The starting design was a 124-residue nanobody set against the small subunit of exodeoxyribonuclease 7 from Tissierellia.

Target sequence: MAKEQNKDFSYEKSIARINELLEKMENDDISLSENMEYFKEAKSLIRLCNEYLSNMEKEFEVIVANDYKDNELHDEDFELN

Starting binder: EVQLVESGGGLVRAGGSLRLSCAASLRTSSYSIISMGWFRQDPGKEREFVAAIFTIIDSTSYPDSVKGRFTISKDNARNAVYLQMNNLKPEDTAVYYCAVAREYTYRSEDYDYWGQGTQVTVSS

Predicted starting complex, target first:
Amino acid sequence: MAKEQNKDFSYEKSIARINELLEKMENDDISLSENMEYFKEAKSLIRLCNEYLSNMEKEFEVIVANDYKDNELHDEDFELN
Amino acid sequence: EVQLVESGGGLVRAGGSLRLSCAASLRTSSYSIISMGWFRQDPGKEREFVAAIFTIIDSTSYPDSVKGRFTISKDNARNAVYLQMNNLKPEDTAVYYCAVAREYTYRSEDYDYWGQGTQVTVSS
Repeated sequence: MAKEQNKDFSYEKSIARINELLEKMENDDISLSENMEYFKEAKSLIRLCNEYLSNMEKEFEVIVANDYKDNELHDEDFELN
Repeated sequence: EVQLVESGGGLVRAGGSLRLSCAASLRTSSYSIISMGWFRQDPGKEREFVAAIFTIIDSTSYPDSVKGRFTISKDNARNAVYLQMNNLKPEDTAVYYCAVAREYTYRSEDYDYWGQGTQVTVSS
């Protein structure tokens, strides 16, 4: 299926939320307990983003490997120097 | 403290559909529900992640085994979550659990409160 992963995890929304949390934590009016809750939320969201990026890196490596297979002459040119 | 009540389980033939419901109620103080999820378990096995909705960013997550067949949704007014299960297969047979967490996660050990479970049985 060319269909995306069930729009399930949105990297864009996650980054936007992380930035919002950072702004909230920089506010001098925030209590210690509120700050800790924002930090906890941000930490777990960053963890999810890192997993997402790791999965994308695996997919990218497959694409790059297939591209090298199609362009073996490029590798040979590099080695002749 | 959070209490969770599941409903909607039952017996269905392969290819059929079921809709599970889970209502969350907070008995005391503020518990911030960040994730609402469904897990399933066969006897003697570990709980398997089925679906999660991340309430603040309104985003969902599914493993490949149910993607495209199962849909999680929420009702913010009721603190409720639903699991629509379509094109059910015999391997979907399990006890299904609703759970909530204070962080973004699909790991069962990170979920704080759990329902008692509802049986889903899919016959050939």

All complexes here were modeled, and all binding outcomes were predicted rather than measured. Numbering is sequential along each chain and follows no antibody scheme.

In the binder's CDR2, I56 and I57 leaned on the target helix bearing R17, while S59 and T60 hydrogen-bonded to the target's loop backbone around F9. CDR3 followed another helical stretch, with binder E103, Y104 and Y106 covering target residues from E41 to E51. Binder I34 and F54 met target E41 and L48, respectively. Each step made a replacement in the incumbent, the best design up to that point.

## Step 1: I57P

I57P left the nanobody a far weaker predicted binder. The isoleucine had rested against target K13 and R17, whereas the proline variant could not be placed reliably. Proline may have both removed packing surface and distorted CDR2.

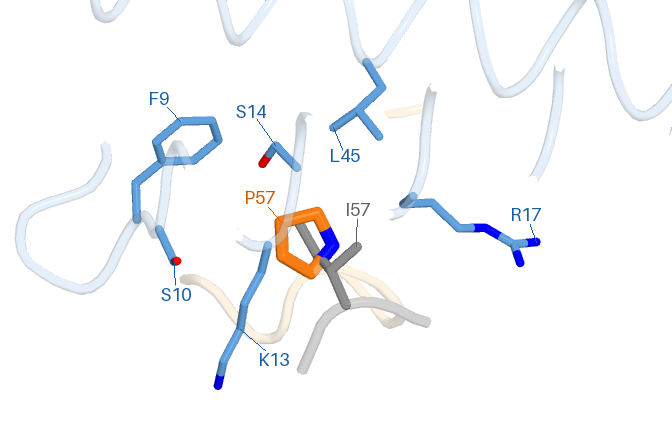
I57P, with the old side chain gray, the new one orange, and target F9, S10, K13, S14, R17 and L45 blue. Each close-up shows one of several predicted models, with close polar atoms joined by dashes; a bond that most other predictions lack is treated as absent in the text.

## Step 2: I57W

With I57W, predicted affinity diminished versus the incumbent. No dependable pose emerged. Tryptophan is also hydrophobic, but its broad ring perhaps fitted the hydrocarbon stems of target K13 and R17 less well than isoleucine did.

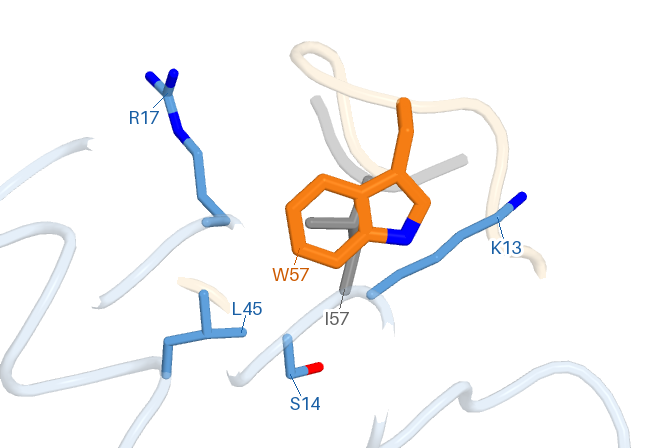
I57W beside target K13, S14, R17 and L45.

## Step 3: Y104R

With the incumbent as the baseline, Y104R sharply lowered computed affinity. The tyrosine had lain against target E41, S44, L45 and L48 and hydrogen-bonded to E41. Arginine could in principle pair with that glutamate, but its placement was uncertain, suggesting that charge could not substitute for the ring.

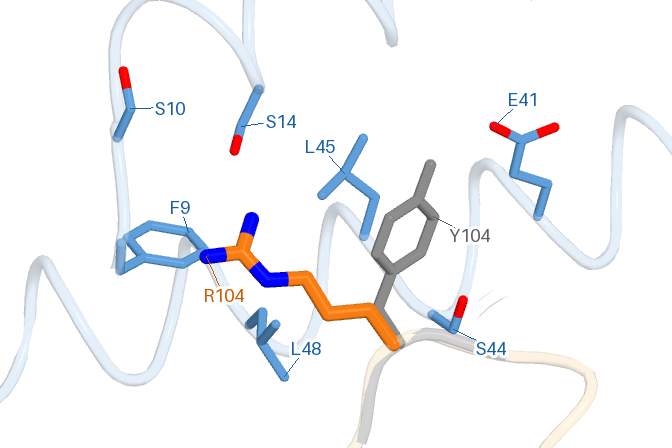
Y104R laid onto the earlier pose, with target residues including E41, S44, L45 and L48.

## Step 4: T60S

Once T60S was made, binding was expected to be comparable. Threonine had shared a backbone-to-backbone hydrogen bond with target F9, while serine only grazed target N6, D8 and F9. The lighter contact did not explain the tie, and T60 stayed.

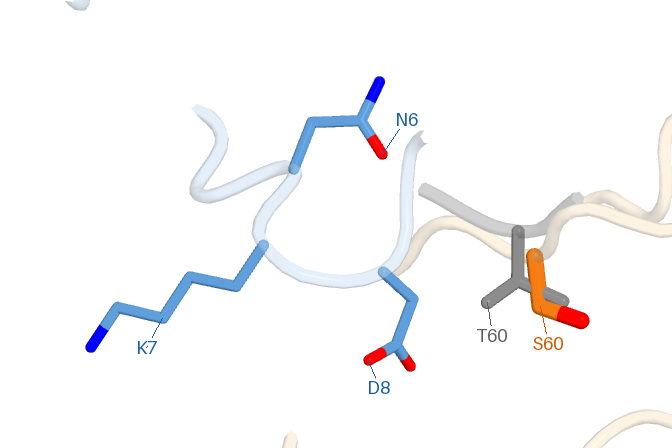
T60S near target N6, K7 and D8.

## Step 5: Y104M

For Y104M, the prediction was far worse binding. Methionine offered neither a flat ring for target L45 and L48 nor a hydroxyl for target E41, and the complex was poorly defined. Hydrophobicity alone seemed insufficient.

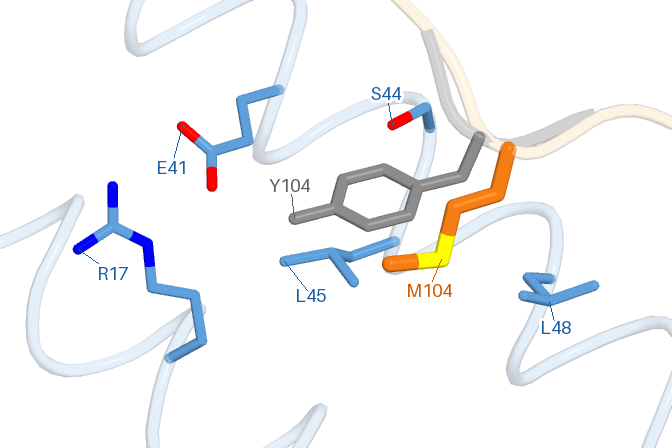
Y104M among target R17, E41, S44, L45 and L48.

## Step 6: I57Q

I57Q produced a much weaker binder in the model, with no trustworthy pose. A polar amide probably made a poor substitute for branched hydrocarbon against target K13 and R17. The starting design remained the incumbent.

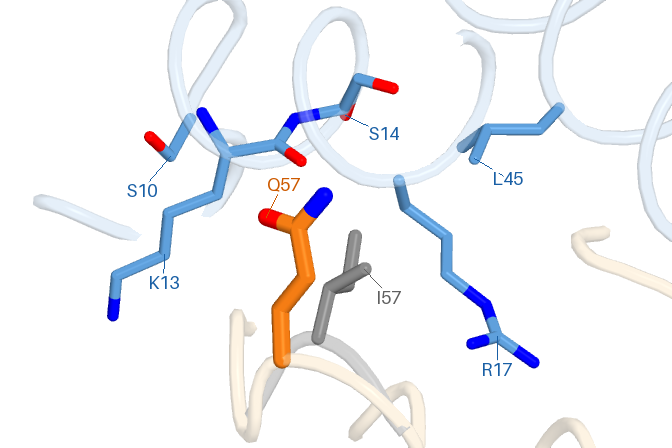
I57Q superimposed on the earlier pose, with target S10, K13, S14, R17 and L45.

## Step 7: F54Y

With F54Y, predicted affinity improved over the incumbent, and the replacement was carried forward. Either ring rested on target L48, and the added hydroxyl showed no new hydrogen bond. Elsewhere, binder R102 no longer sat close to the similarly charged target K40, which may have eased repulsion.

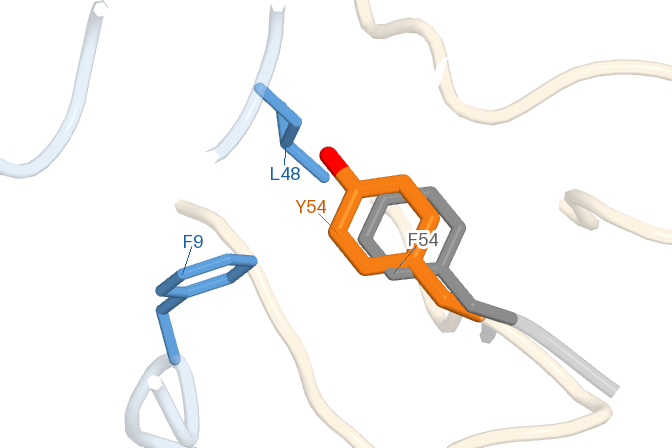
F54Y alongside target F9 and L48.

## Step 8: S59P

Relative to the new incumbent, S59P greatly lowered modeled affinity. Serine had hydrogen-bonded to the backbone of target D8 and S10 and touched F9. The variant's position was unresolved, plausibly because proline cannot donate hydrogen bonds and restricts the chain.

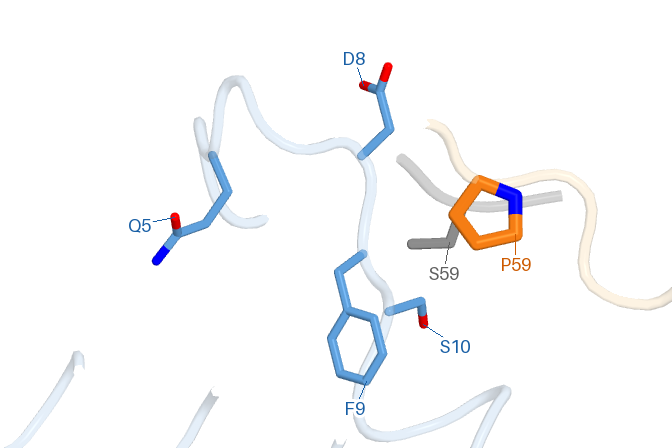
S59P with target Q5, D8, F9 and S10.

## Step 9: Y54P

With Y54P in place, binding was expected to be far poorer. The aromatic ring that had covered target L48 was gone, and no reliable arrangement was found. Lost packing, backbone strain or both could have been responsible.

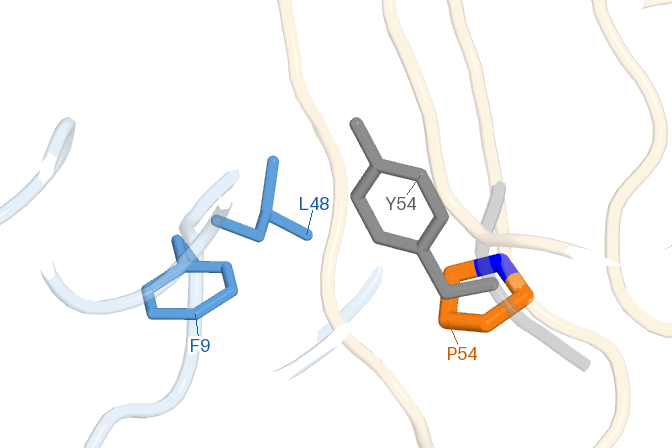
Y54P laid onto the earlier pose, next to target F9 and L48.

## Step 10: D58H

The computed call on D58H was no real difference. Aspartate and histidine each only brushed target K13, so this side chain apparently contributed little. D58 was kept.

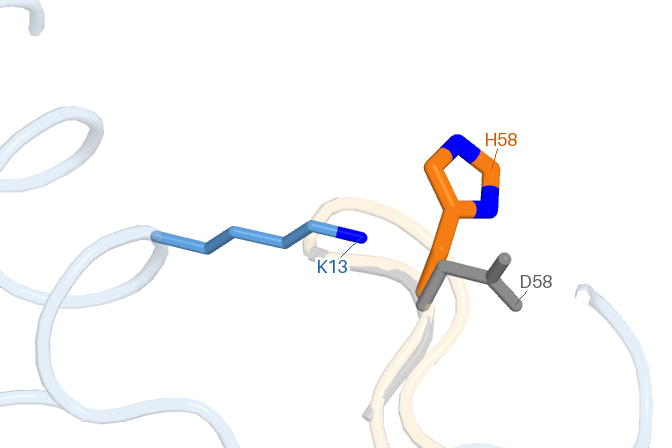
D58H beside target K13.

## Step 11: Y106F

Y106F left an about equally good predicted binder. Phenylalanine lost the hydrogen bond to target E51 but still lay against L48 and E51, suggesting that the hydroxyl was dispensable. The incumbent retained Y106.

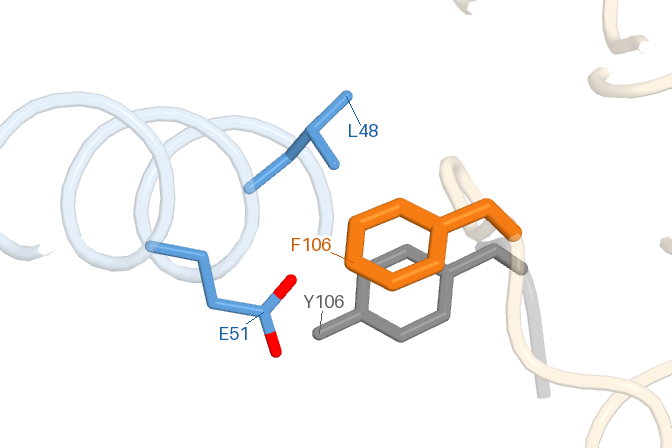
Y106F with target L48 and E51.

## Step 12: T105Q

After T105Q, predicted affinity fell steeply versus the incumbent. Threonine had made no lasting contact with the target, yet the variant lacked a credible pose. The contacts did not explain this, although a change in CDR3 shape between binder Y104 and Y106 was possible.

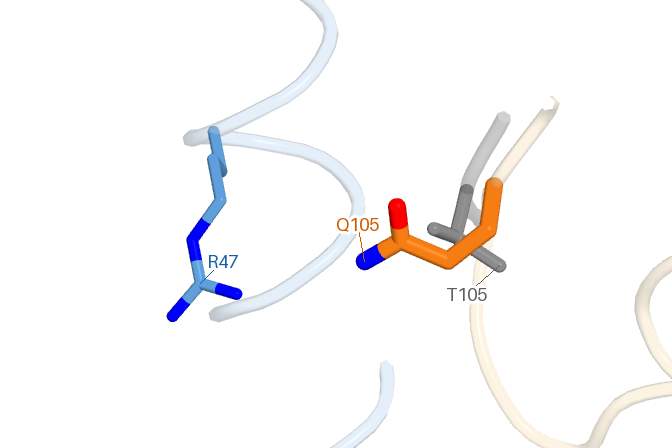
T105Q shown with target R47.

## Step 13: T60Y

Against the incumbent, T60Y raised computed affinity, and it joined F54Y in the design. The backbone hydrogen bond with target F9 survived, while a bond to the backbone of target D8 gave way to packing against K7 and D8. Binder Y54 also gained contact with target F9. The ring probably covered loop surface that neither threonine nor serine could.

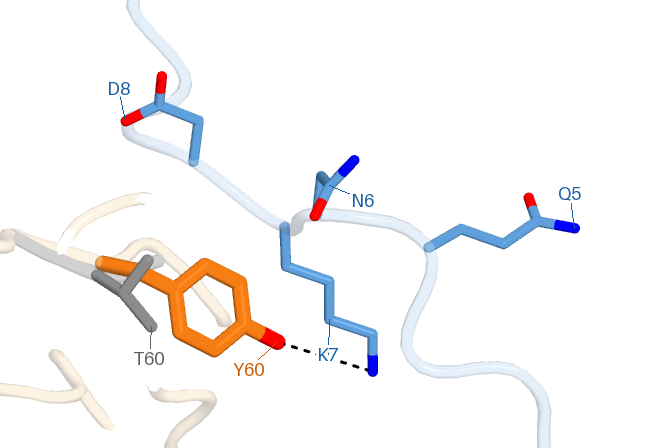
T60Y near target Q5, N6, K7 and D8.

## Step 14: I57R

Once I57R was made, much poorer binding was predicted. In the incumbent, isoleucine sat against target S14 and R17, but the arginine variant could not be positioned with confidence. Its charge, near target K13 and R17, may have compounded the loss of compact nonpolar packing.

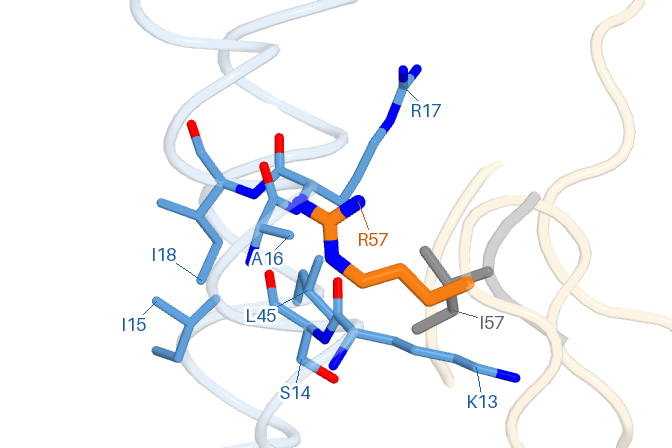
I57R overlaid on the earlier pose, with target K13 through I18 and L45.

## Step 15: S32R

For S32R, the prediction was better binding, and the variant became the incumbent. This CDR1 serine had lacked a steady partner, whereas arginine formed a salt bridge with target E41. It also approached the positive target R17, but the attraction apparently outweighed that repulsion.

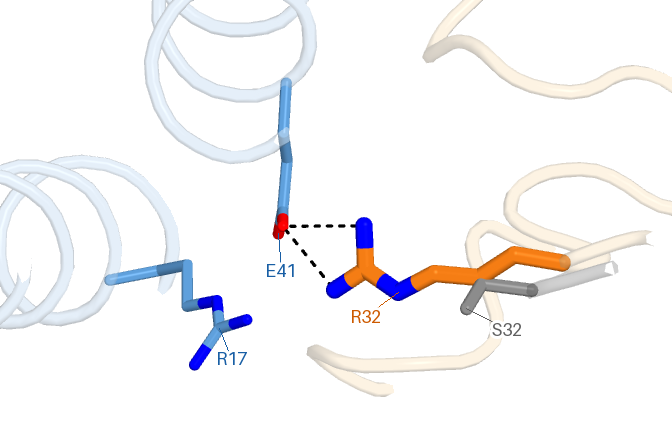
S32R with target R17 and E41.

## Step 16: Y104W

Y104W left the nanobody a far weaker binder in the model. Tyrosine had still fitted against target E41, S44, L45 and L48, while tryptophan gave no convincing pose. Its larger ring may have been unable to reproduce that fit or the hydrogen bond to E41.

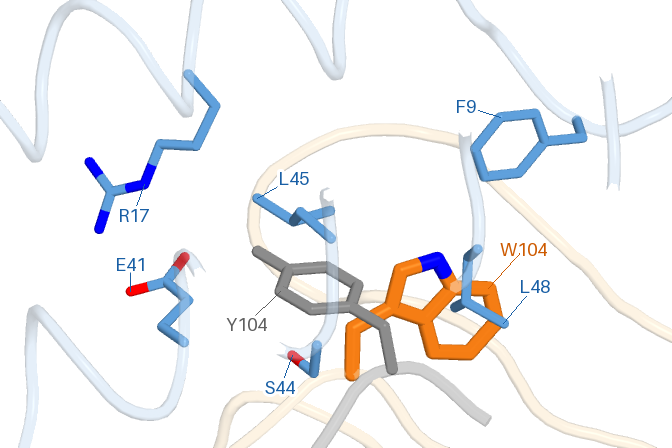
Y104W among target F9, R17, E41, S44, L45 and L48.

## Step 17: I57N

With I57N, expected affinity dropped far below the incumbent's. Isoleucine's contact with target S14 and R17 gave way to an uncertain placement. Taken with proline, tryptophan, glutamine and arginine, this polar replacement implied that both shape and nonpolar character mattered here.

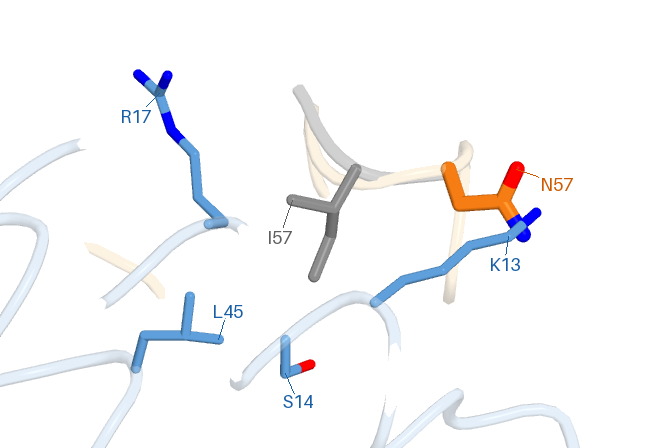
I57N beside target K13, S14, R17 and L45.

## Step 18: D110G

D110G kept predicted affinity near the incumbent's baseline. Glycine gave up a salt bridge with target R47, and binder E103 lost its packing against target S44. However, binder R107 was no longer close to the like charge of R47, so losses and relief may have canceled. D110 stayed.

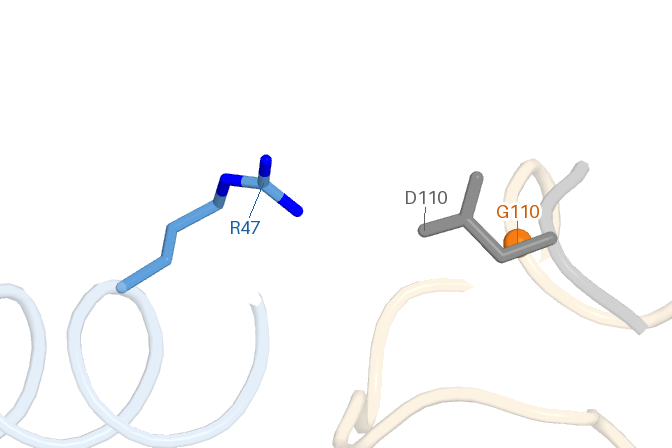
D110G near target R47.

## The resulting design and the target's preferences

The best design overall carried S32R/F54Y/T60Y. It was predicted to bind far better than the start, although confidence in its modeled interface was only moderate.

Final binder: EVQLVESGGGLVRAGGSLRLSCAASLRTSSYRIISMGWFRQDPGKEREFVAAIYTIIDSYSYPDSVKGRFTISKDNARNAVYLQMNNLKPEDTAVYYCAVAREYTYRSEDYDYWGQGTQVTVSS

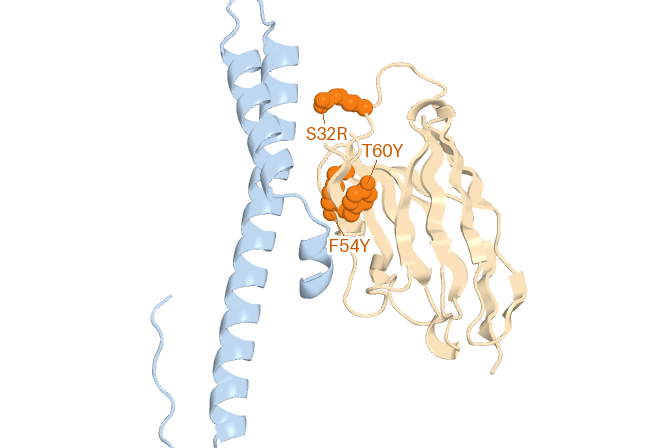
The whole final complex, with the target pale blue, the binder pale orange and the side chains of S32R/F54Y/T60Y as orange spheres.

The predictions favored an interface built on binder Y104, spanning target E41 to L48, and binder I57, a branched nonpolar side chain against target S14 and R17. Along the target's loop, they favored a hydrogen-bonding serine at binder position 59 and a tyrosine at 60. They also preferred tyrosine at binder position 54, against target F9 and L48, and arginine at 32, within reach of target E41. Either tyrosine or phenylalanine served at binder position 106, and the replacements tried at 58 and 110 made little difference.

In the binder, the predictions argued against proline at 54, 57 or 59, against polar, positive or oversized side chains at 57, and against trading Y104 even for tryptophan. They also disfavored glutamine at 105, despite that position's lack of steady contact with the target.